The target is the pilus assembly protein CpaE from Actinomycetota.

Target sequence: MISVELATVLRDSGLPWRPALYDVFFIPDRGLDDRVFVLSDMTVDVQRLAGGAAITFNGAVEWSLDSILHGEVVWLPTEAQLRALIGDRLMALTRDEGEYVCAVDLGREIVEYRDRGASNAYGQAVLALLEFELLEPLRPERDAVGPFGRESQPDYSGF

Starting minibinder sequence: GYSFEFEPGEDAYALLLSGPEDEDGNRERVAVFVPKEDKEEVESILSRNPDLLEEVHNRAMSQ

Predicted structure:
């Protein structure tokens, strides 16, 4: 799993998170316990009965997860999620003397990121892509104009 | 033992649940949601009923 320190740097560098079921996050805490939570879509509420109130469990409710987990939480992306963020820029992940080496195409050069943990090697690559504004979103950006909205507007219109 | 706390949100509270410490010092931790109108009553009920808190935690973990 990615370190909480690197995950915090990724958040502070603008890594977007669209929370989903089973995602892992932590809430920064001072002290010995950085608490890591798995996201559930379960709702706990109250049913009023003749004898008093009782706890009930409901399945998924359409909450805006972004509005609930905003600002103070740090996403801990999985190895697979980090690899997906790197996308087609990922050239290789290899082993070298007890380290993982993640080779990434930054366009002008291929750069290697090393760590004893594969997730941290990928995480360093994601950080570099964030800093160079090269990160592929997991979903289209908001207000994503169709295939013609970016400066890719070809002259298909003819006339 | 089992513990809980709330993290407020715009439309609901996150109910943050922690299980007991295992032999390696780890705890199972899961977040679930509570409607804002129920937050105080859920908090009161769970504070008074440790067996129910355990059941809520274990049900959330089984999702």
């Amino acid at each position: 799993m990615i370190s909480v320190e690197l995950a915090t740097v990724l958040r502070d560098s603008g890594l977007p998170w669209r929370p989903a079921l089973y995602d892992v996050f932590f809430i920064p805490d001072r002290g010995l316990d950085d608490r890591v939570f798995v996201l559930s879509d379960m709702t706990v509420d109250v049913q009023r009965l003749a004898g008093g109130a009782a706890i009930t469990f409901n399945g998924a409710v359409e909450w805006s997860l972004d509005s609930i987990l905003h600002g103070e939480v740090v996403w801990l992306p999985t190895e697979a999620q980090l690899r997906a963020l790197i996308g087609d820029r990922l050239m290789a992940l290899t082993r070298d003397e007890g380290e993982y080496v993640c080779a990434v195409d930054l366009g002008r050069e291929i750069v290697e990121y090393r760590d004893r943990g594969a997730s941290n090697a990928y995480g360093q690559a994601v950080l570099a892509l964030l800093e160079f504004e090269l990160l592929e979103p997991l979903r289209p950006e908001r207000d994503a104009v169709g295939p013609f909205g970016r400066e890719s507007q070809p002259d298909y219109s003819g006339f | 033992g089992y513990s809980f706390e709330f993290e407020p949100g715009e439309d609901a509270y996150a109910l943050l649940l922690s299980g007991p410490e295992d032999e390696d010092g780890n705890r199972e931790r899961v977040a679930v949601f509570v409607p804002k109108e129920d937050k105080e009553e859920v908090e009161s009920i769970l504070s008074r009923n440790p067996d129910l808190l355990e059941e809520v935690h274990n049900r959330a973990m089984s999702q």

Every structure and binding outcome described here comes from computation rather than experiment.

Mutating the binder from L to A at position 52 appears inconsequential for predicted binding. L52, in the binder's second helix, rests against target I55, whereas the shorter alanine makes no lasting contact. Elsewhere, binder V32 gains packing with target V44 and binder A60 loses it with target M42. The leucine seems dispensable, but the starting design remains the template, the best design so far on which each variant is built.

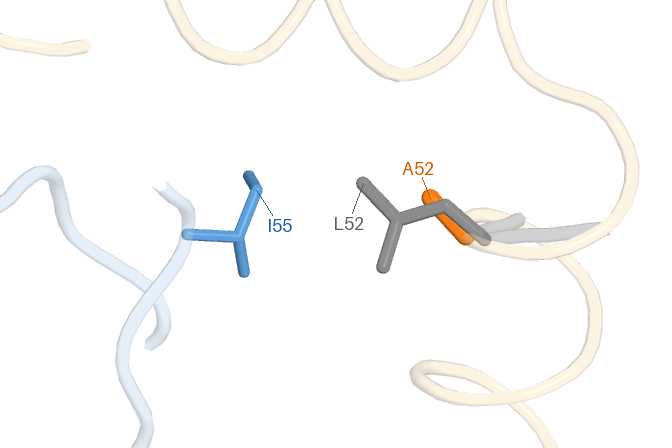
L to A at position 52 beside target I55, with the old side chain gray, the new one orange and the target blue. Here and below, any dashes link polar atoms that lie close in one sampled model; the description keeps to bonds found in a majority of the models.

Versus the template, the variant with A to K at position 31 is predicted to be a far weaker binder. A31, in the binder's third strand, touches target F25 while its backbone hydrogen-bonds to the backbones of target V38 and S40. With lysine, no reliable binding pose emerges. A long, charged side chain probably cannot fit where the chains run so close together.

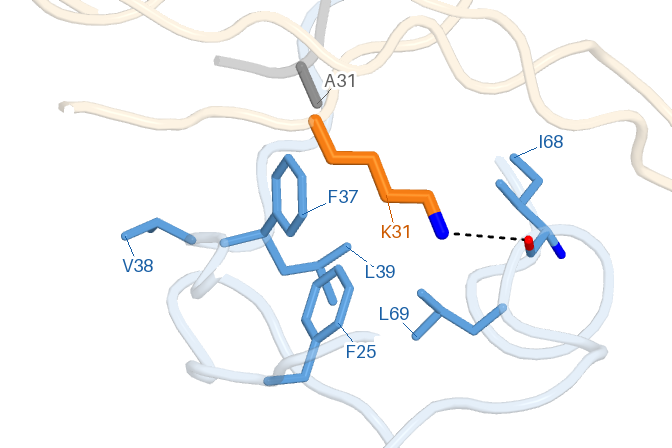
A to K at position 31, with target F25, F37, V38 and L39.

The variant with A to D at position 60 shows much poorer predicted binding. A60, in the binder's second helix, lies against target M42, and the aspartate version cannot be placed on the target with confidence. A likely reason is the cost of stripping water from a carboxylate to set it beside a nonpolar methionine.

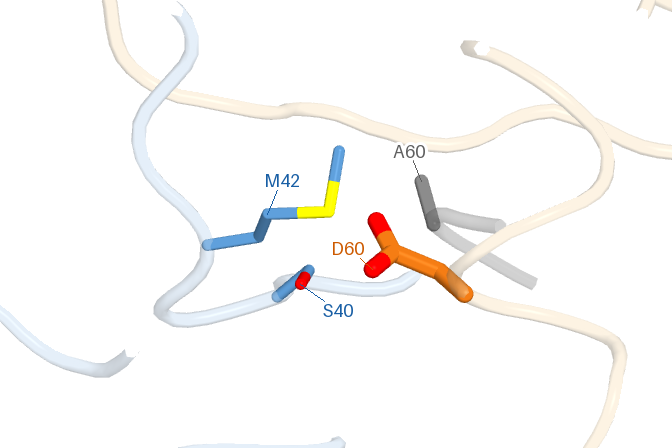
A to D at position 60, overlaid on the template's pose near target S40 and M42.

Against the target, the variant with D to A at position 11 and A to R at position 14 is predicted to perform worse than the template. Binder loop residue D11 packs against target W63 and hydrogen-bonds to target S67, while alanine only grazes them. Binder R14 adds a hydrogen bond to the backbone of target I68, but binder A12 and P35 lose their packing with target I68 and W63, respectively. Looser contact with this target helix may outweigh the new bond, though either mutation could be responsible.

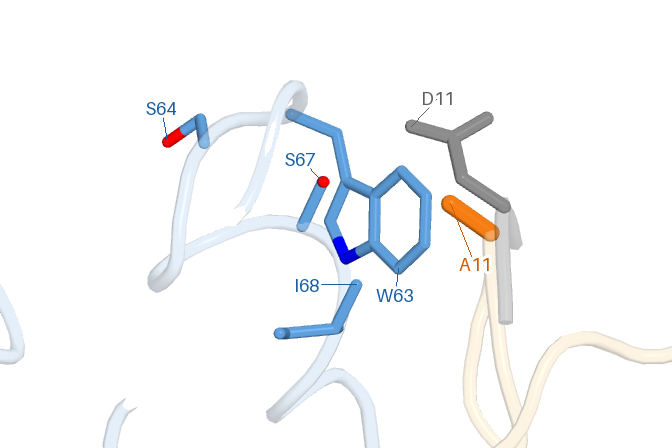
D to A at position 11, with target W63, S64, S67 and I68.

Combining V to T at position 32 with D to V at position 38 appears beneficial to predicted binding. Binder position 32 contacts target M42 with either side chain. Binder D38, in a loop, holds a negative charge close to target D45. Valine keeps the packing against target D45 and V46 without that charge, although it gives up a hydrogen bond to the latter's backbone. Relief of repulsion is a plausible explanation, but neither mutation is tested alone. Both are carried into the new template.

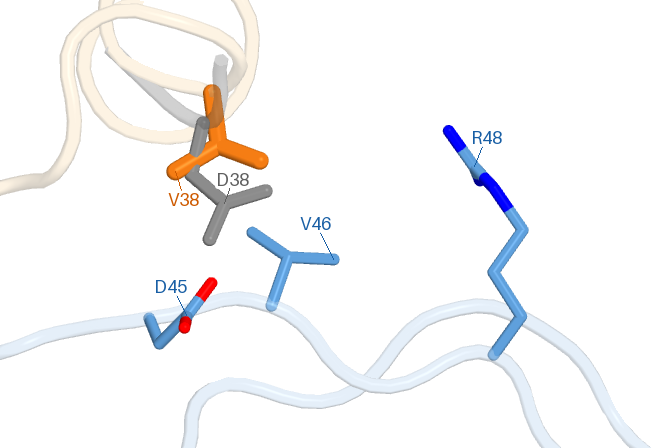
D to V at position 38, with target D45, V46 and R48.

Versus this template, the variant with L to V at position 15 and F to Y at position 33 is expected to bind far more weakly. Shortening binder L15 removes its contact with target V44. Binder F33 sits among target L39, L65 and I68. Tyrosine preserves the backbone pairing with target M42 and V44, but its ring leaves target L39 and L65 and meets V61. The hydroxyl may suit this hydrophobic pocket poorly, and the lost leucine contact may also matter.

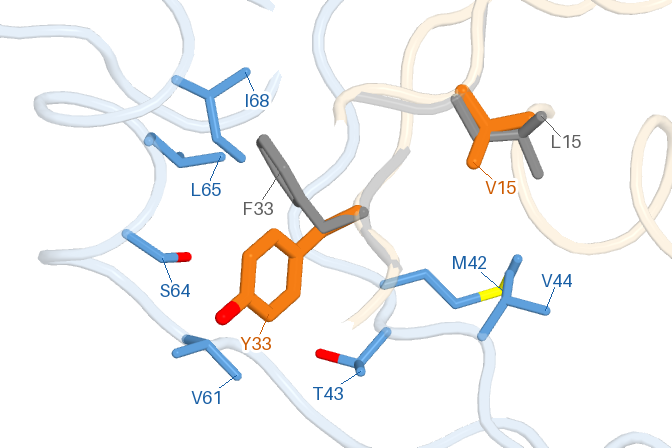
F to Y at position 33 and L to V at position 15, with target M42, V44, V61, L65 and I68.

The variant with A to E at position 14 and F to N at position 33 shows much poorer computed binding. It has no dependable pose. Binder A14 only brushes target I68, whereas binder F33 occupies the hydrophobic pocket. A small polar amide would probably leave that pocket underfilled, although the added glutamate could share the blame.

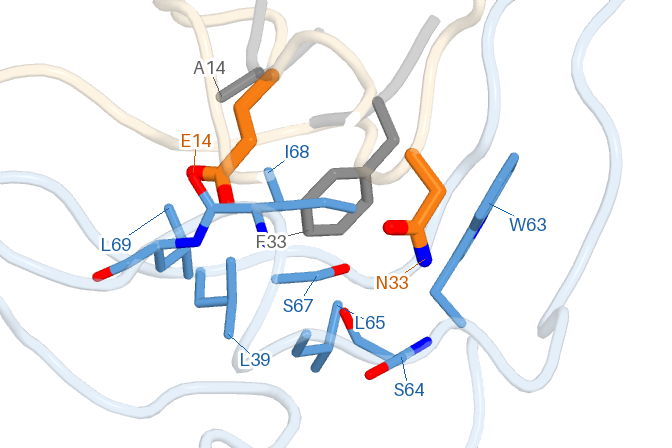
F to N at position 33 and A to E at position 14, overlaid on the template's pose near target L39, L65 and I68.

The variant with D to A at position 51 is predicted to perform on par with the template. Neither side chain at this site in the binder's second helix makes sustained contact with the target, which may be why removing the charge matters so little. The template keeps D51.

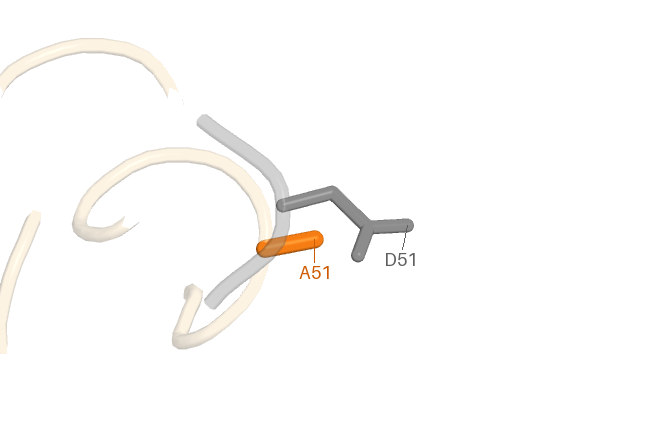
D to A at position 51, with no target residue close enough to draw.

Pairing R to K at position 29 with E to K at position 41 appears detrimental to predicted binding. Binder R29 lies along target R35, V36 and F37. Lysine retains the backbone pairing and the contact with target F37, but trades the other packing for target D34. In the binder's first helix, K41 still touches target V46 but cannot form the salt bridge that E41 makes with target R48. Either loss could explain the decline.

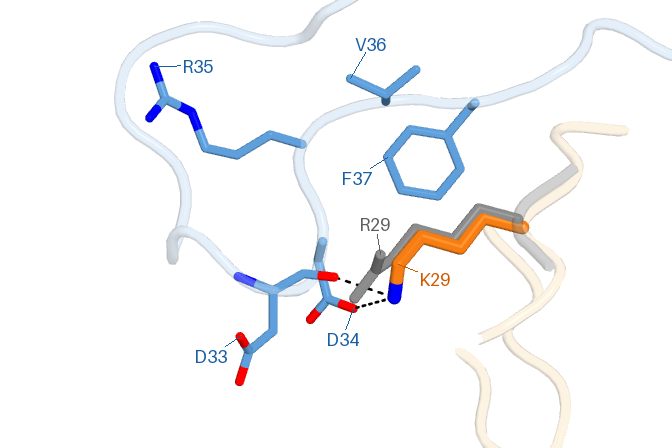
R to K at position 29, with target D34, R35, V36 and F37.

Compared with the template, the variant with R to I at position 29 and V to Y at position 34 is predicted to be much the weaker binder. Both sites lie in the binder's third strand, and no convincing complex is found. Isoleucine lacks arginine's reach, while tyrosine adds bulk where binder V34 only skims target V44. Their effects cannot be separated here.

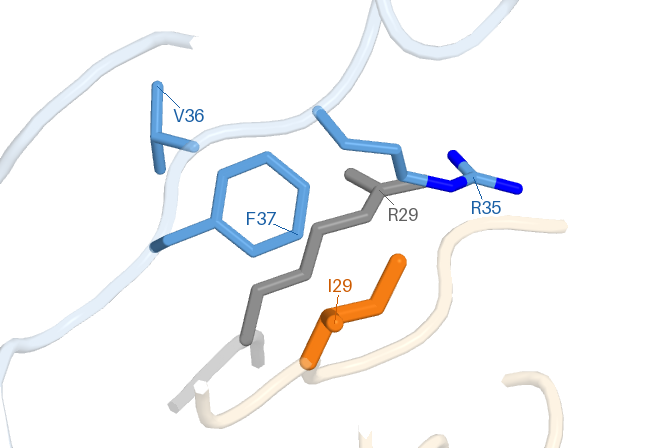
R to I at position 29, with target R35, V36 and F37.

The variant with E to R at position 7 shows better predicted binding. E7, in the binder's first strand, sits near the similarly negative target E72. Arginine removes that pairing of like charges and packs against target I27, which binder L16 no longer contacts. The gain probably reflects a better charge match, perhaps helped by arginine's long nonpolar stem. This variant becomes the template.

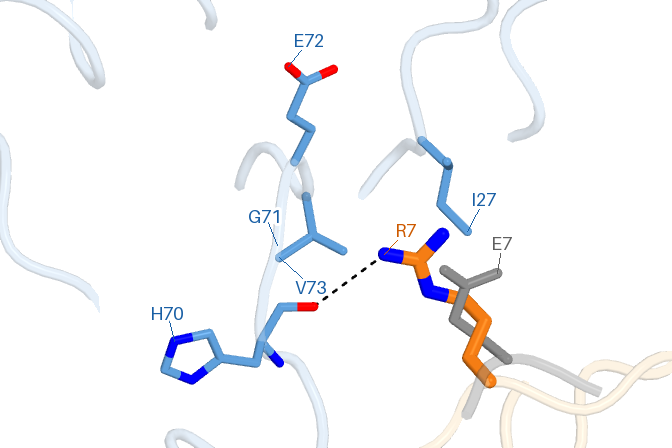
E to R at position 7, with target I27, G71 and E72.

On this background, the variant with L to A at position 52 is expected to perform about as well as the template. The contact with target I55 again disappears, while binder R59 replaces binder T32 against target M42. Matching results on two backgrounds suggest that this leucine contributes little, despite touching the target. The mutation is not kept.

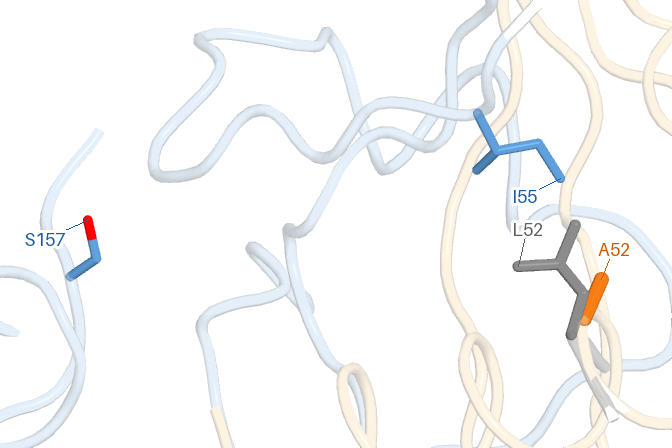
L to A at position 52, with target I55 and S157.

Mutating R to D at position 29 appears severely detrimental to predicted binding. Binder R29 lies near the positive target R35, and aspartate turns that apparent mismatch into a salt bridge while preserving the backbone bond to target V38. However, its packing against target R35 and V36 is lost, as is that of binder P35 against target W63. New contacts elsewhere, including a hydrogen bond from binder S18 to target R35, do not compensate. Arginine's broad packing seems to be worth more here than complementary charge.

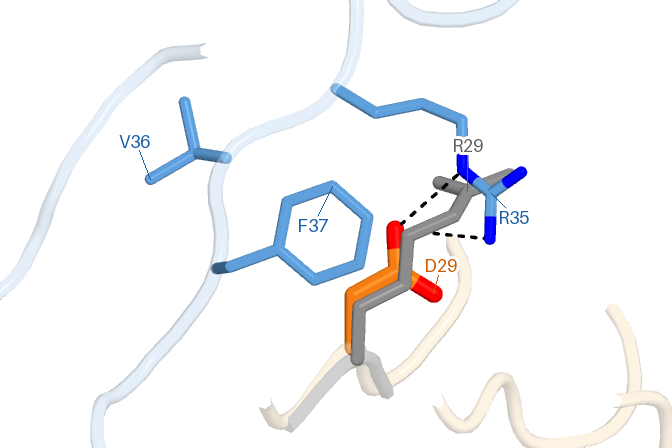
R to D at position 29, with target R35, V36 and F37.

Versus the template, the variant with A to L at position 12 and E to F at position 41 is modelled as a far weaker binder. Its placement on the target is uncertain. Binder A12 nestles against target W63 and I68, where leucine may be too large, and phenylalanine cannot replace binder E41's salt bridge with target R48. Either mutation, or both, could be at fault.

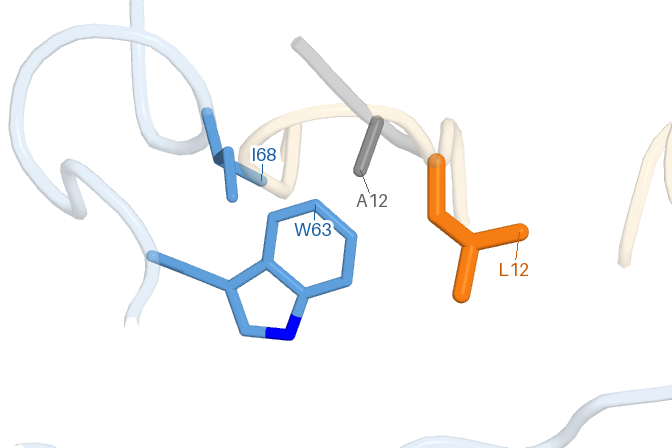
A to L at position 12, overlaid on the template's pose near target W63 and I68.

The variant with V to S at position 30 and P to Y at position 35 shows much poorer predicted binding. Binder V30 makes only glancing contacts, but binder P35 fits against target T43, D45 and W63, and tyrosine finds no stable partner. The binder shifts, losing the salt bridge from its E5 to target R35 and the backbone bond from its E10 to target S67. The compact, rigid proline may help seat the binder, though a role for the serine cannot be excluded.

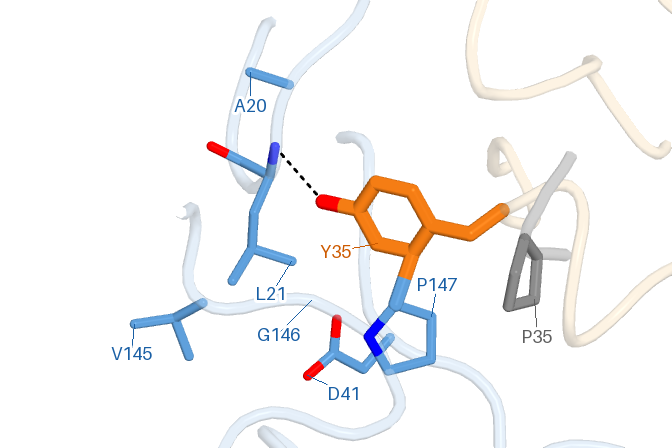
P to Y at position 35, with the old binder overlaid on the new pose near target A20, L21, D41 and P147.

Against the target, the variant with D to R at position 11 is predicted to perform better than the template. Arginine keeps the packing with target W63 but drops the hydrogen bond to target S67. Nearby contacts rearrange: binder R7 gains packing with target G71 and a hydrogen bond to the backbone of target E72, binder F33 exchanges target W63 for S64, and binder E10 and A12 loosen their hold. Shedding a negative charge beside the tryptophan may help, as may these indirect changes. R11 joins the template.

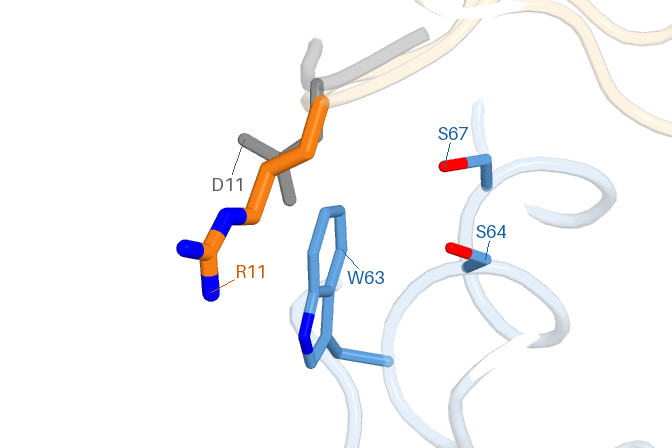
D to R at position 11, with target W63, S64 and S67.

Mutating L to F at position 17 appears detrimental to computed binding. Either side chain in the binder's second strand makes only marginal contact with target F37, so local contacts do not explain the result. Binder R7 does lose its hydrogen bond to target E72, suggesting an indirect effect.

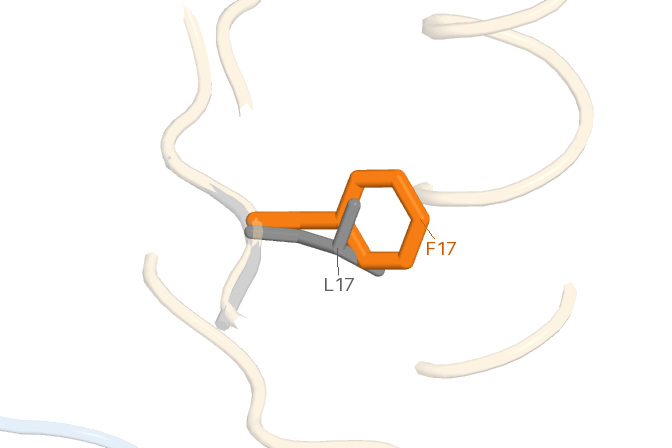
L to F at position 17, with no target residue near enough to show.

Relative to the template, the variant with R to P at position 59 is expected to be far weaker at binding. Binder R59 leans on target F57, and the proline version yields no trustworthy pose. Proline lacks the backbone amide hydrogen used in helical bonding, so it may distort the binder's second helix as well as remove that contact.

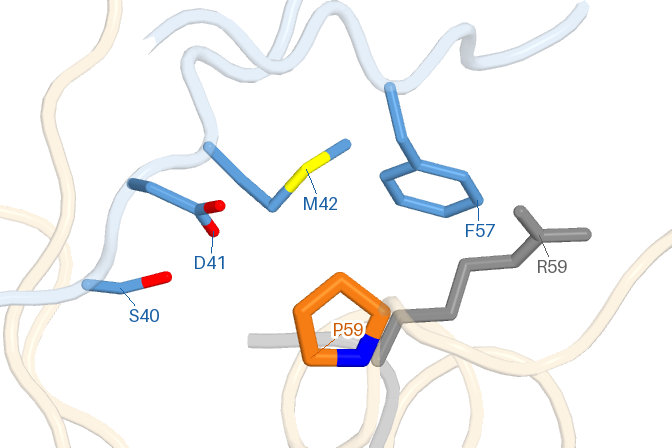
R to P at position 59, with target S40, D41, M42 and F57.

The variant with E to P at position 10 and R to N at position 11 shows essentially unchanged predicted binding. Binder P10 packs against target S67 and H70, which glutamate hardly reaches, and binder N11 maintains contact with target W63. A positive charge at position 11 therefore seems unnecessary, at least alongside proline, although opposing effects could be cancelling. Neither mutation is adopted.

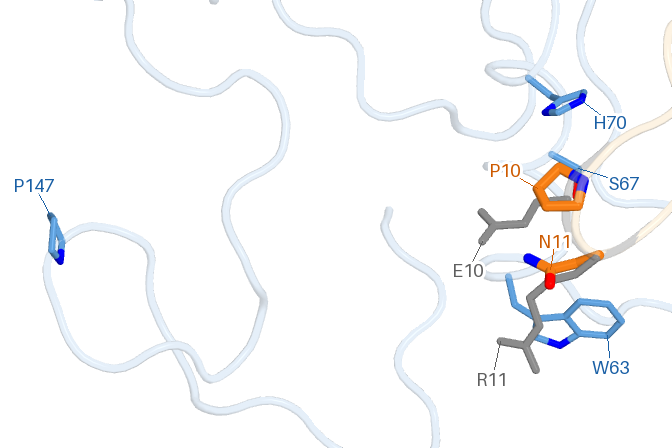
R to N at position 11 and E to P at position 10, with target W63, S67 and H70.

The best design overall carries E to R at position 7, D to R at position 11, V to T at position 32 and D to V at position 38. It is predicted to bind far better than the starting design, with a confidently modelled interface.

Final sequence: GYSFEFRPGERAYALLLSGPEDEDGNRERVATFVPKEVKEEVESILSRNPDLLEEVHNRAMSQ

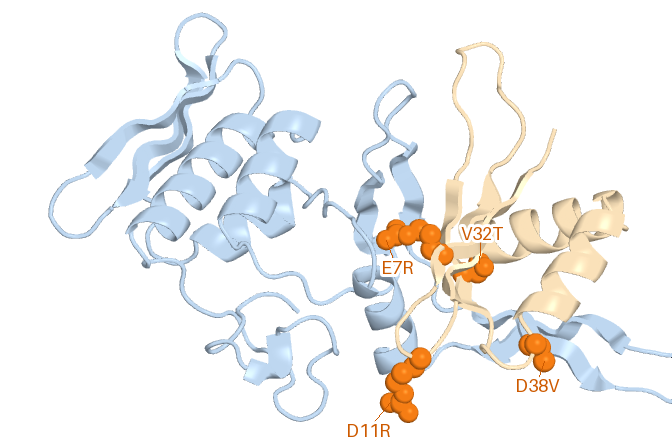
The final complex, with the target pale blue, the binder pale orange and the side chains that differ from the start as orange spheres.

The predictions favor a binder whose third strand pairs with the backbone of target V38, S40, M42 and V44. Along that strand, they favor a long arginine at position 29, a small alanine at 31 and a phenylalanine at 33 facing target L39 and L65, followed by proline at 35. The binder's helices support this core by covering target M42, I55 and F57, with a small nonpolar residue preferred at 60, while binder E41 pairs with target R48. Binder positions 51 and 52 tolerate alanine.

Around the core, every predicted gain involves replacing an acidic binder residue while keeping or adding packing: arginine at 7 near target E72, arginine at 11 against target W63, and valine at 38 near target D45, the last tested only together with threonine at 32. The predictions argue against bulky charged residues at 31, aspartate at 29 or 60, proline at 59 and phenylalanine at 17. Less certainly, because the mutations come in pairs, they also disfavor polar groups at 33 and larger side chains at 12, 34 or 35.